# Designing a minibinder against a bacterial cupin protein

The target was a bacterial Cupin 2 domain-containing protein.

Target sequence: MINLLRFLPVDMDREHFETLLEADRLRVELIVSRGQASPEQGWYDQALDEWVVVLTGQARLAFEDEAREVSLGPGDHLTIAAHRRHRVTWTAPDIETRWLAIHFAASGDASPLD

Starting minibinder: KELTKEEQKYYNLAKEFLKRIMEIIERAKKNGTGGAAKDFRKLMKKYSKKHFAKFAYLINNYPEKFENF

Backbone model:
């Protein structure tokens, strides 16, 4: 059983992705960052909606379609719509930032029942 | 160290939120993932920005109370 608030990967040289649930059109993962950020150039563009909450730490997120960065601390959350281009611009280098990310089928790609 | 009555209320809600996340995951592992996305969407709608702000406050100021999650 993993503690979402206290889990510490052995190696923090890279961002750690712990898959908690993997299924068709659904993925739940715990991400642990310590100073890592997205590549300097380029934007993530993903096929699923992502709901993300920061559980510990501090981070900043940028969207291609928005001039201001979003600062995230513990408890801050948002939904990133499918194909909304984004990048993580900063995570605190001296503490662990723990993200809980839930990826779902996009509303436009989802079952009519959604 | 002692939570106020209001803090105790939000601490119980924070525990419920974290516990519910793990329950959805474990049920999906045991019984199949059908319904998991619906359950997560329902959970995300249950809590407001105010709830998450209170959760963050408690996590930061009383981390020892969250050692078992």
């Amino acid at each position: 059983m993993i503690n979402l608030l206290r889990f510490l990967p052995v190696d923090m040289d890279r961002e750690h992705f712990e898959t908690l649930l993997e299924a068709d059109r659904l993925r739940v993962e715990l991400i642990v960052s310590r100073g890592q950020a997205s590549p300097e150039q380029g934007w993530y563009d993903q096929a699923l909606d992502e709901w993300v909450v920061v559980l510990t730490g501090q981070a900043r997120l940028a969207f291609e379609d928005e001039a201001r960065e979003v600062s995230l601390g513990p408890g801050d959350h948002l939904t990133i719509a499918a194909h909304r281009r984004h990048r993580v611009t900063w995570t605190a280098p001296d503490i662990e930032t723990r993200w809980l990310a839930i990826h779902f089928a996009a509303s436009g790609d989802a079952s009519p029942l959604d | 160290k002692e939570l106020t009555k209001e803090e105790q209320k939000y601490y119980n809600l924070a525990k419920e939120f974290l516990k519910r996340i793990m329950e959805i995951i474990e049920r999906a592992k045991k019984n199949g993932t059908g319904g998991a996305a619906k359950d997560f969407r329902k959970l995300m709608k249950k809590y407001s920005k105010k709830h998450f702000a209170k959760f963050a406050y408690l996590i930061n100021n009383y981390p020892e109370k969250f050692e078992n999650f």

All structures and binding outcomes described here were predicted by computation, and none was measured.

## 1. F40Y

In the starting design, which served as the first template, F40 of binder helix 2 lay against target V28, I102 and F104. The change F40Y made predicted binding weaker, and the mutant had no reliable docked structure. Tyrosine adds a hydroxyl that needs a hydrogen-bond partner, which these nonpolar side chains probably could not supply.

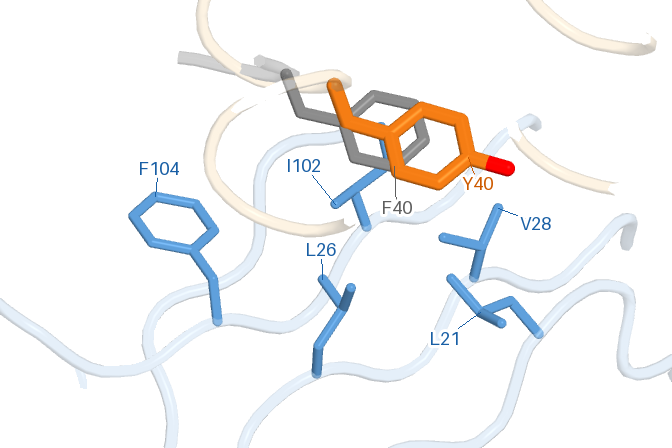
F40Y is shown near target V28, I102 and F104, with the old side chain in gray, the new one in orange and target residues in blue. These views use one predicted model apiece and draw its polar contacts as dashes; the discussion ignores those that don't recur across predictions.

## 2. L18E

L18, in binder helix 1, contacted target L5. With L18E, computed binding stayed about level. The glutamate lay against target N3 and L4, forming hydrogen bonds to N3 and the L4 backbone, while the binder shifted and exchanged several other contacts. These polar gains may have offset the lost leucine packing. The template was unchanged.

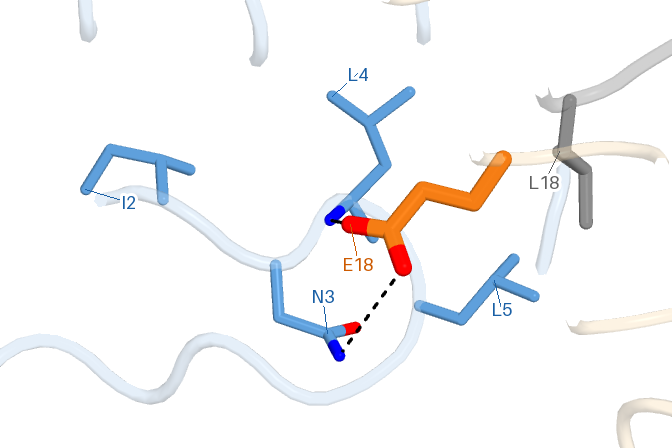
L18E is shown beside target I2, N3, L4 and L5.

## 3. K29A

K29 of binder helix 1 donated a hydrogen bond to the backbone of target L20. Predicted binding was much stronger after K29A, and this mutant became the template.

The alanine only grazed target L21 and L26, but the binder settled into a different position. Binder M22 now reached target I2, binder I25 moved from target L20 to I102, and binder T33 met target F104. Binder L18 and A28 lost their contacts with target L5 and L21, respectively. Removing the long, charged lysine probably allowed a better overall fit against this hydrophobic surface.

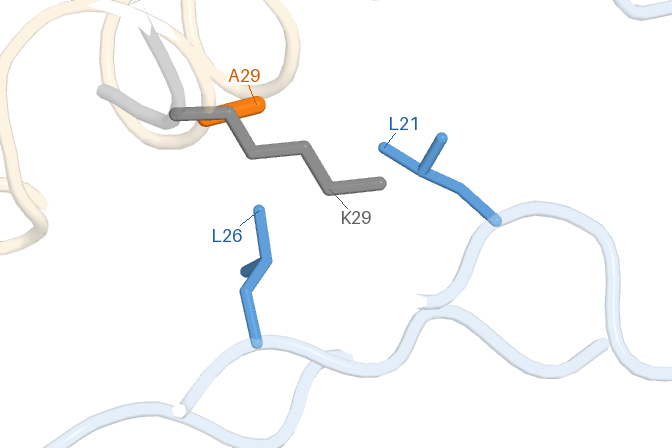
K29A is shown near target L21 and L26, with the old binder superimposed on the new pose.

## 4. M44T

In the new template, M44 of binder helix 2 rested on target W51, G75 and H77. M44T sent computed binding sharply down and left the binder's placement uncertain. Threonine is short, polar and branched near the backbone, so it probably could not span a surface that the flexible methionine covered.

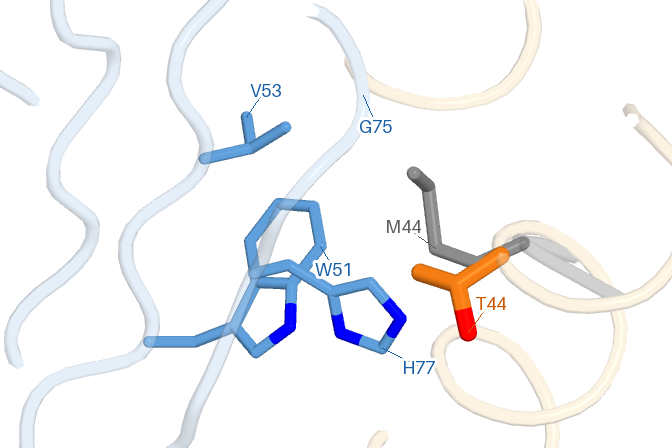
M44T is shown near target W51, V53, G75 and H77, with the mutant superimposed on the template's pose.

## 5. F52Y

Binder F52, in helix 3, sat against target P74 and G75. F52Y gave stronger predicted binding and was carried forward with K29A. The tyrosine kept both contacts, while binder L18 lost one with target L4. No new hydrogen bond appeared, so the contacts did not explain the gain, although the site evidently had room for a hydroxyl.

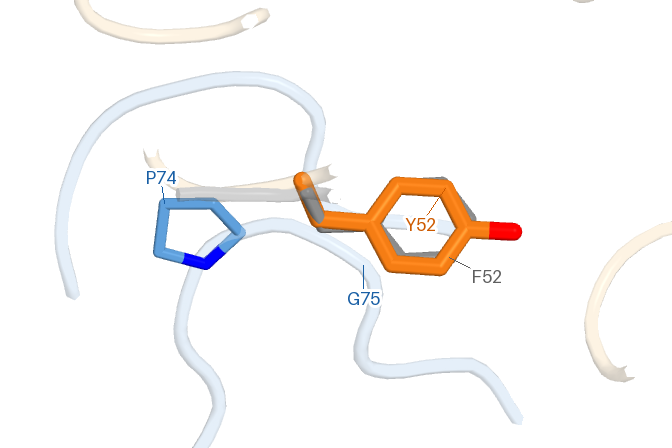
F52Y is shown beside target P74 and G75.

## 6. R41A

R41 of binder helix 2 made only marginal contact with target H77 in this template. Computed binding hardly moved with R41A. The alanine likewise just brushed H77, and binder L18 regained its contact with target L4. The arginine apparently contributed little, and the change was not kept.

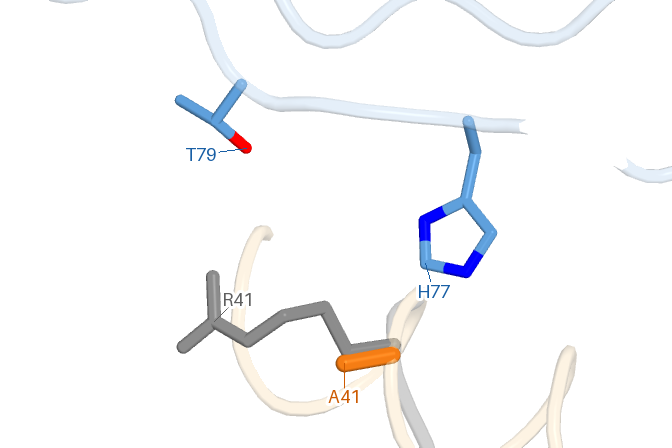
R41A is shown near target H77 and T79.

## 7. F66Y

F66, in binder helix 4, lay on L5 in the target's N-terminal loop. The F66Y mutant had far weaker predicted binding and could not be docked with confidence. As at binder position 40, the added hydroxyl may have been crowded or stranded in nonpolar surroundings.

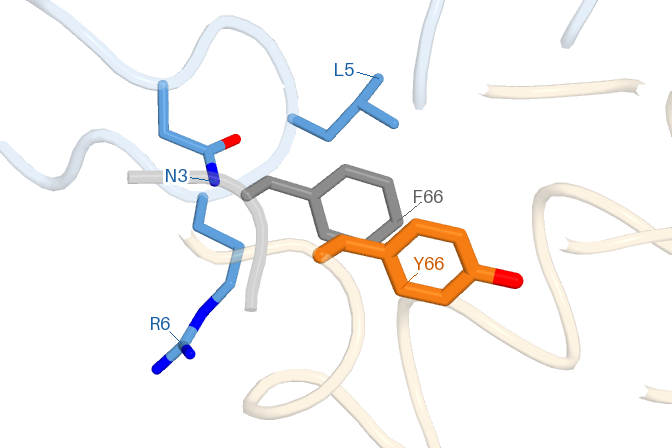
F66Y is shown near target N3, L5 and R6.

## 8. I21V

I21 of binder helix 1 touched target L4 and L100. When I21V trimmed it by one carbon, computed binding fell steeply and no dependable arrangement of the complex emerged. Valine is also hydrophobic and branched, so the likely cause was insufficient reach toward the target's leucines.

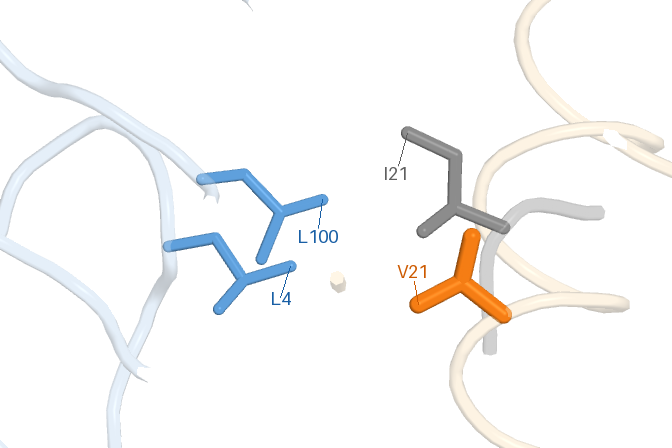
I21V is shown with target L4 and L100.

## 9. F17I

Binder F17, also in helix 1, contacted L55 on a target strand. After F17I, predicted binding was much weaker, and the model could not place the binder reliably. Isoleucine preserved the nonpolar character, which suggested that the length or flat face of the ring mattered.

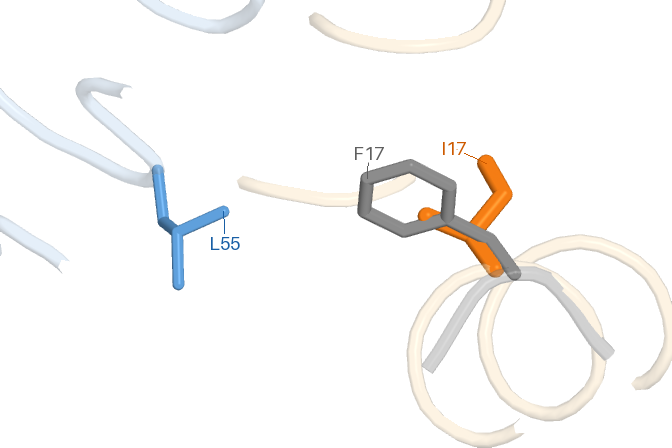
F17I is shown near target L55, with the mutant superimposed on the template's pose.

## 10. I59Y

I59 of binder helix 3 fitted among target L5, T56 and R98. A large drop in computed binding followed I59Y, and the binding mode became uncertain. A space bordered by both loop and strand residues was probably too confined for the longer, rigid tyrosine.

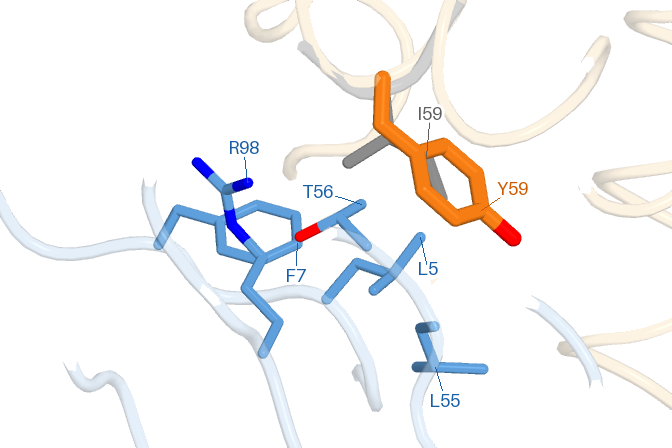
I59Y is shown among target L5, F7, L55, T56 and R98, with the mutant superimposed on the template's pose.

## 11. A56V

Binder A56, in helix 3, lay against target T56 and P74. A56V weakened predicted binding greatly and yielded no trustworthy complex. Alanine lets a helix approach a surface closely, and valine's additional methyl groups may have held the two apart.

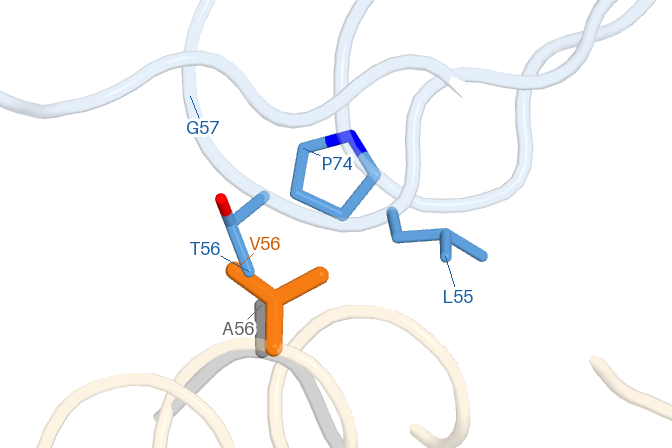
A56V is shown near target L55, T56, G57 and P74, with the mutant superimposed on the template's pose.

## 12. R41Y

The template still carried R41, with its glancing contact to target H77. Computed binding went far down with R41Y. The tyrosine also only skimmed H77, and binder I21 lost contact with target L4. These small differences did not account for so large a loss, though a rigid ring may have fitted poorly where a flexible or small side chain was tolerated.

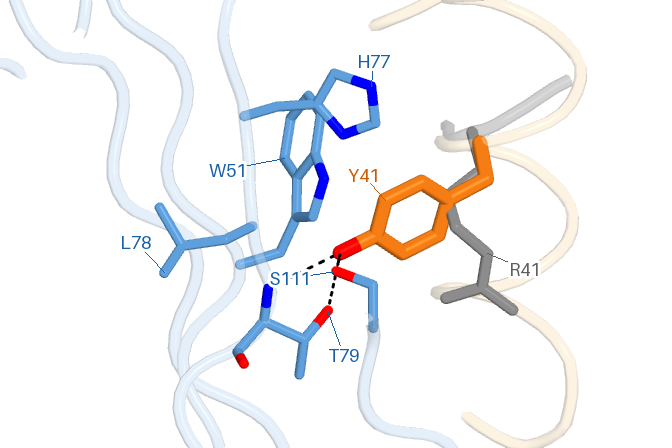
R41Y is shown near target W51, H77 and T79.

## 13. R41D

R41D replaced the same arginine, at the fringe of target H77, with a short acidic residue. Computed binding went up, and this mutant became the template.

The aspartate formed a hydrogen bond to target W51 and made fuller contact with H77. Binder I21 also exchanged target L100 for W51. A carboxylate can accept a hydrogen bond from tryptophan's ring NH. Because alanine had been neutral here, the gain probably came from the new interaction rather than simply from removing arginine.

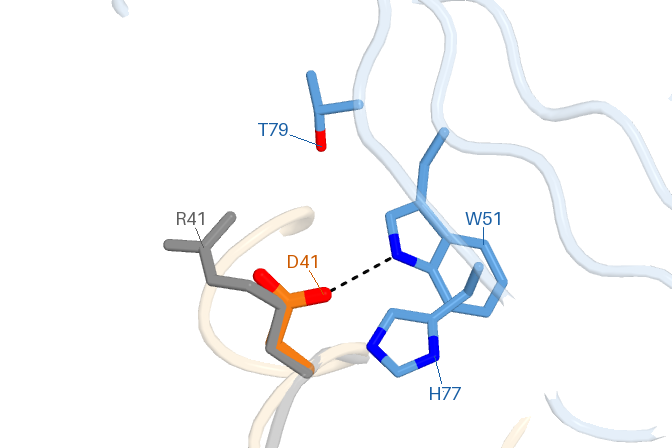
R41D is shown with target W51, H77 and T79.

## 14. L18F

Binder L18 once more touched target L5 in the current template. L18F left predicted binding essentially unchanged. The ring contacted target L4, L5 and L55, while binder T33 gained a hydrogen bond to the target A105 backbone and binder P63 reached target L8. Additional contacts thus did not guarantee an improvement. Given the earlier glutamate result, this position seemed permissive, and leucine was retained.

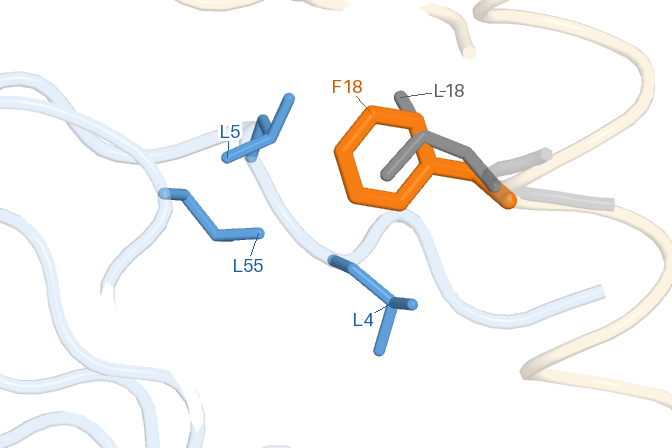
L18F is shown with target L4, L5 and L55.

## 15. K19R

K19 of binder helix 1 had no consistent contact with the target. With K19R, computed binding was much the same. The arginine also formed no lasting contact, so this charge-preserving change presumably had little to act on. It was not kept.

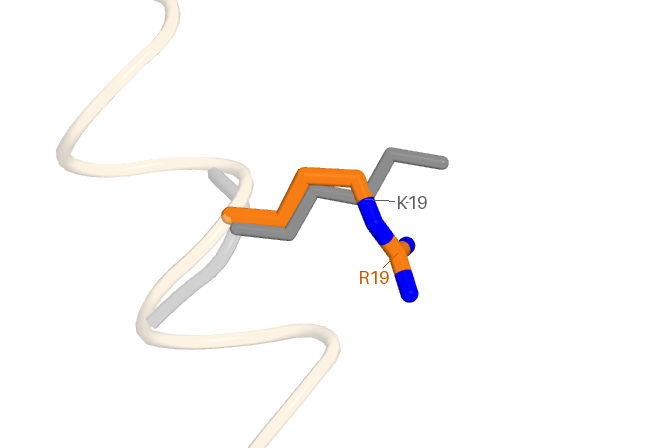
K19R is shown with no target residue close enough to be drawn.

## 16. Y52F

Binder Y52 lay against target P74 and G75, and Y52F restored the original phenylalanine. Predicted binding became weaker, so tyrosine stayed. The ring kept both contacts, while binder I21 lost target L4 and binder T33 gained a hydrogen bond to the target A105 backbone. The reversal confirmed the predicted preference for tyrosine in a second background, although its cause remained unclear.

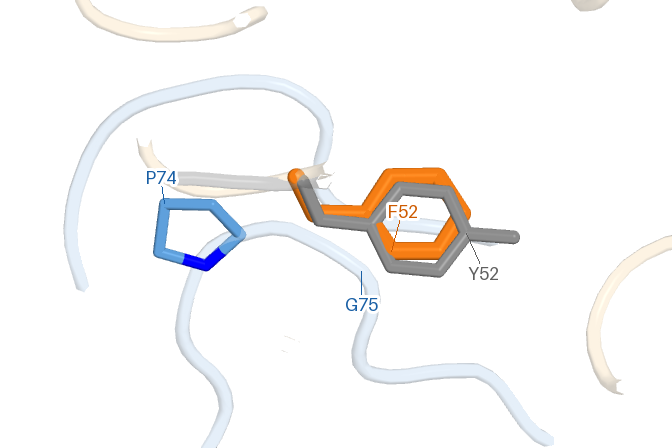
Y52F is shown beside target P74 and G75.

## The final design and what the target favored

The best design combined K29A, F52Y and R41D. Its interface was modelled with confidence, and its predicted binding was far stronger than that of the starting design.

Final sequence: KELTKEEQKYYNLAKEFLKRIMEIIERAAKNGTGGAAKDFDKLMKKYSKKHYAKFAYLINNYPEKFENF

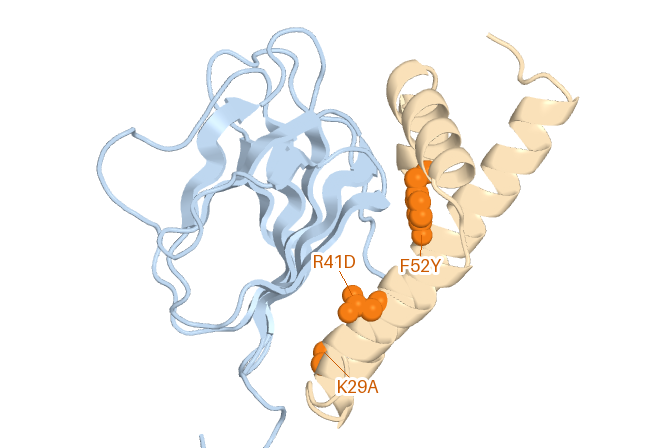
The final complex is shown with the target in pale blue, the binder in pale orange and the changed side chains as orange spheres.

The predictions favored closely fitted nonpolar side chains across the target's strands and N-terminal loop. Binder F17 covered target L55, binder I21 met target L4 and W51, and binder F40 lay on target W51 and I102. Binder M44 spanned target W51, G75 and H77, while binder I59 and F66 both contacted target L5. Against target T56 and P74, the small alanine at binder position 56 was preferred to valine.

Polar groups were favored at particular sites: aspartate at binder position 41, beside target W51 and H77, and tyrosine at 52, over target P74 and G75. Binder K49 formed a salt bridge with target D76, and binder N60 hydrogen-bonded to target R98, but neither was tested. Binder positions 18 and 19 tolerated the changes tried.

The predictions argued against shortening the side chains at binder positions 17, 21 and 44, and against tyrosine at 40, 41, 59 or 66. At position 29 they strongly favored alanine over lysine, even at the cost of a hydrogen bond, probably because it let the whole binder sit better.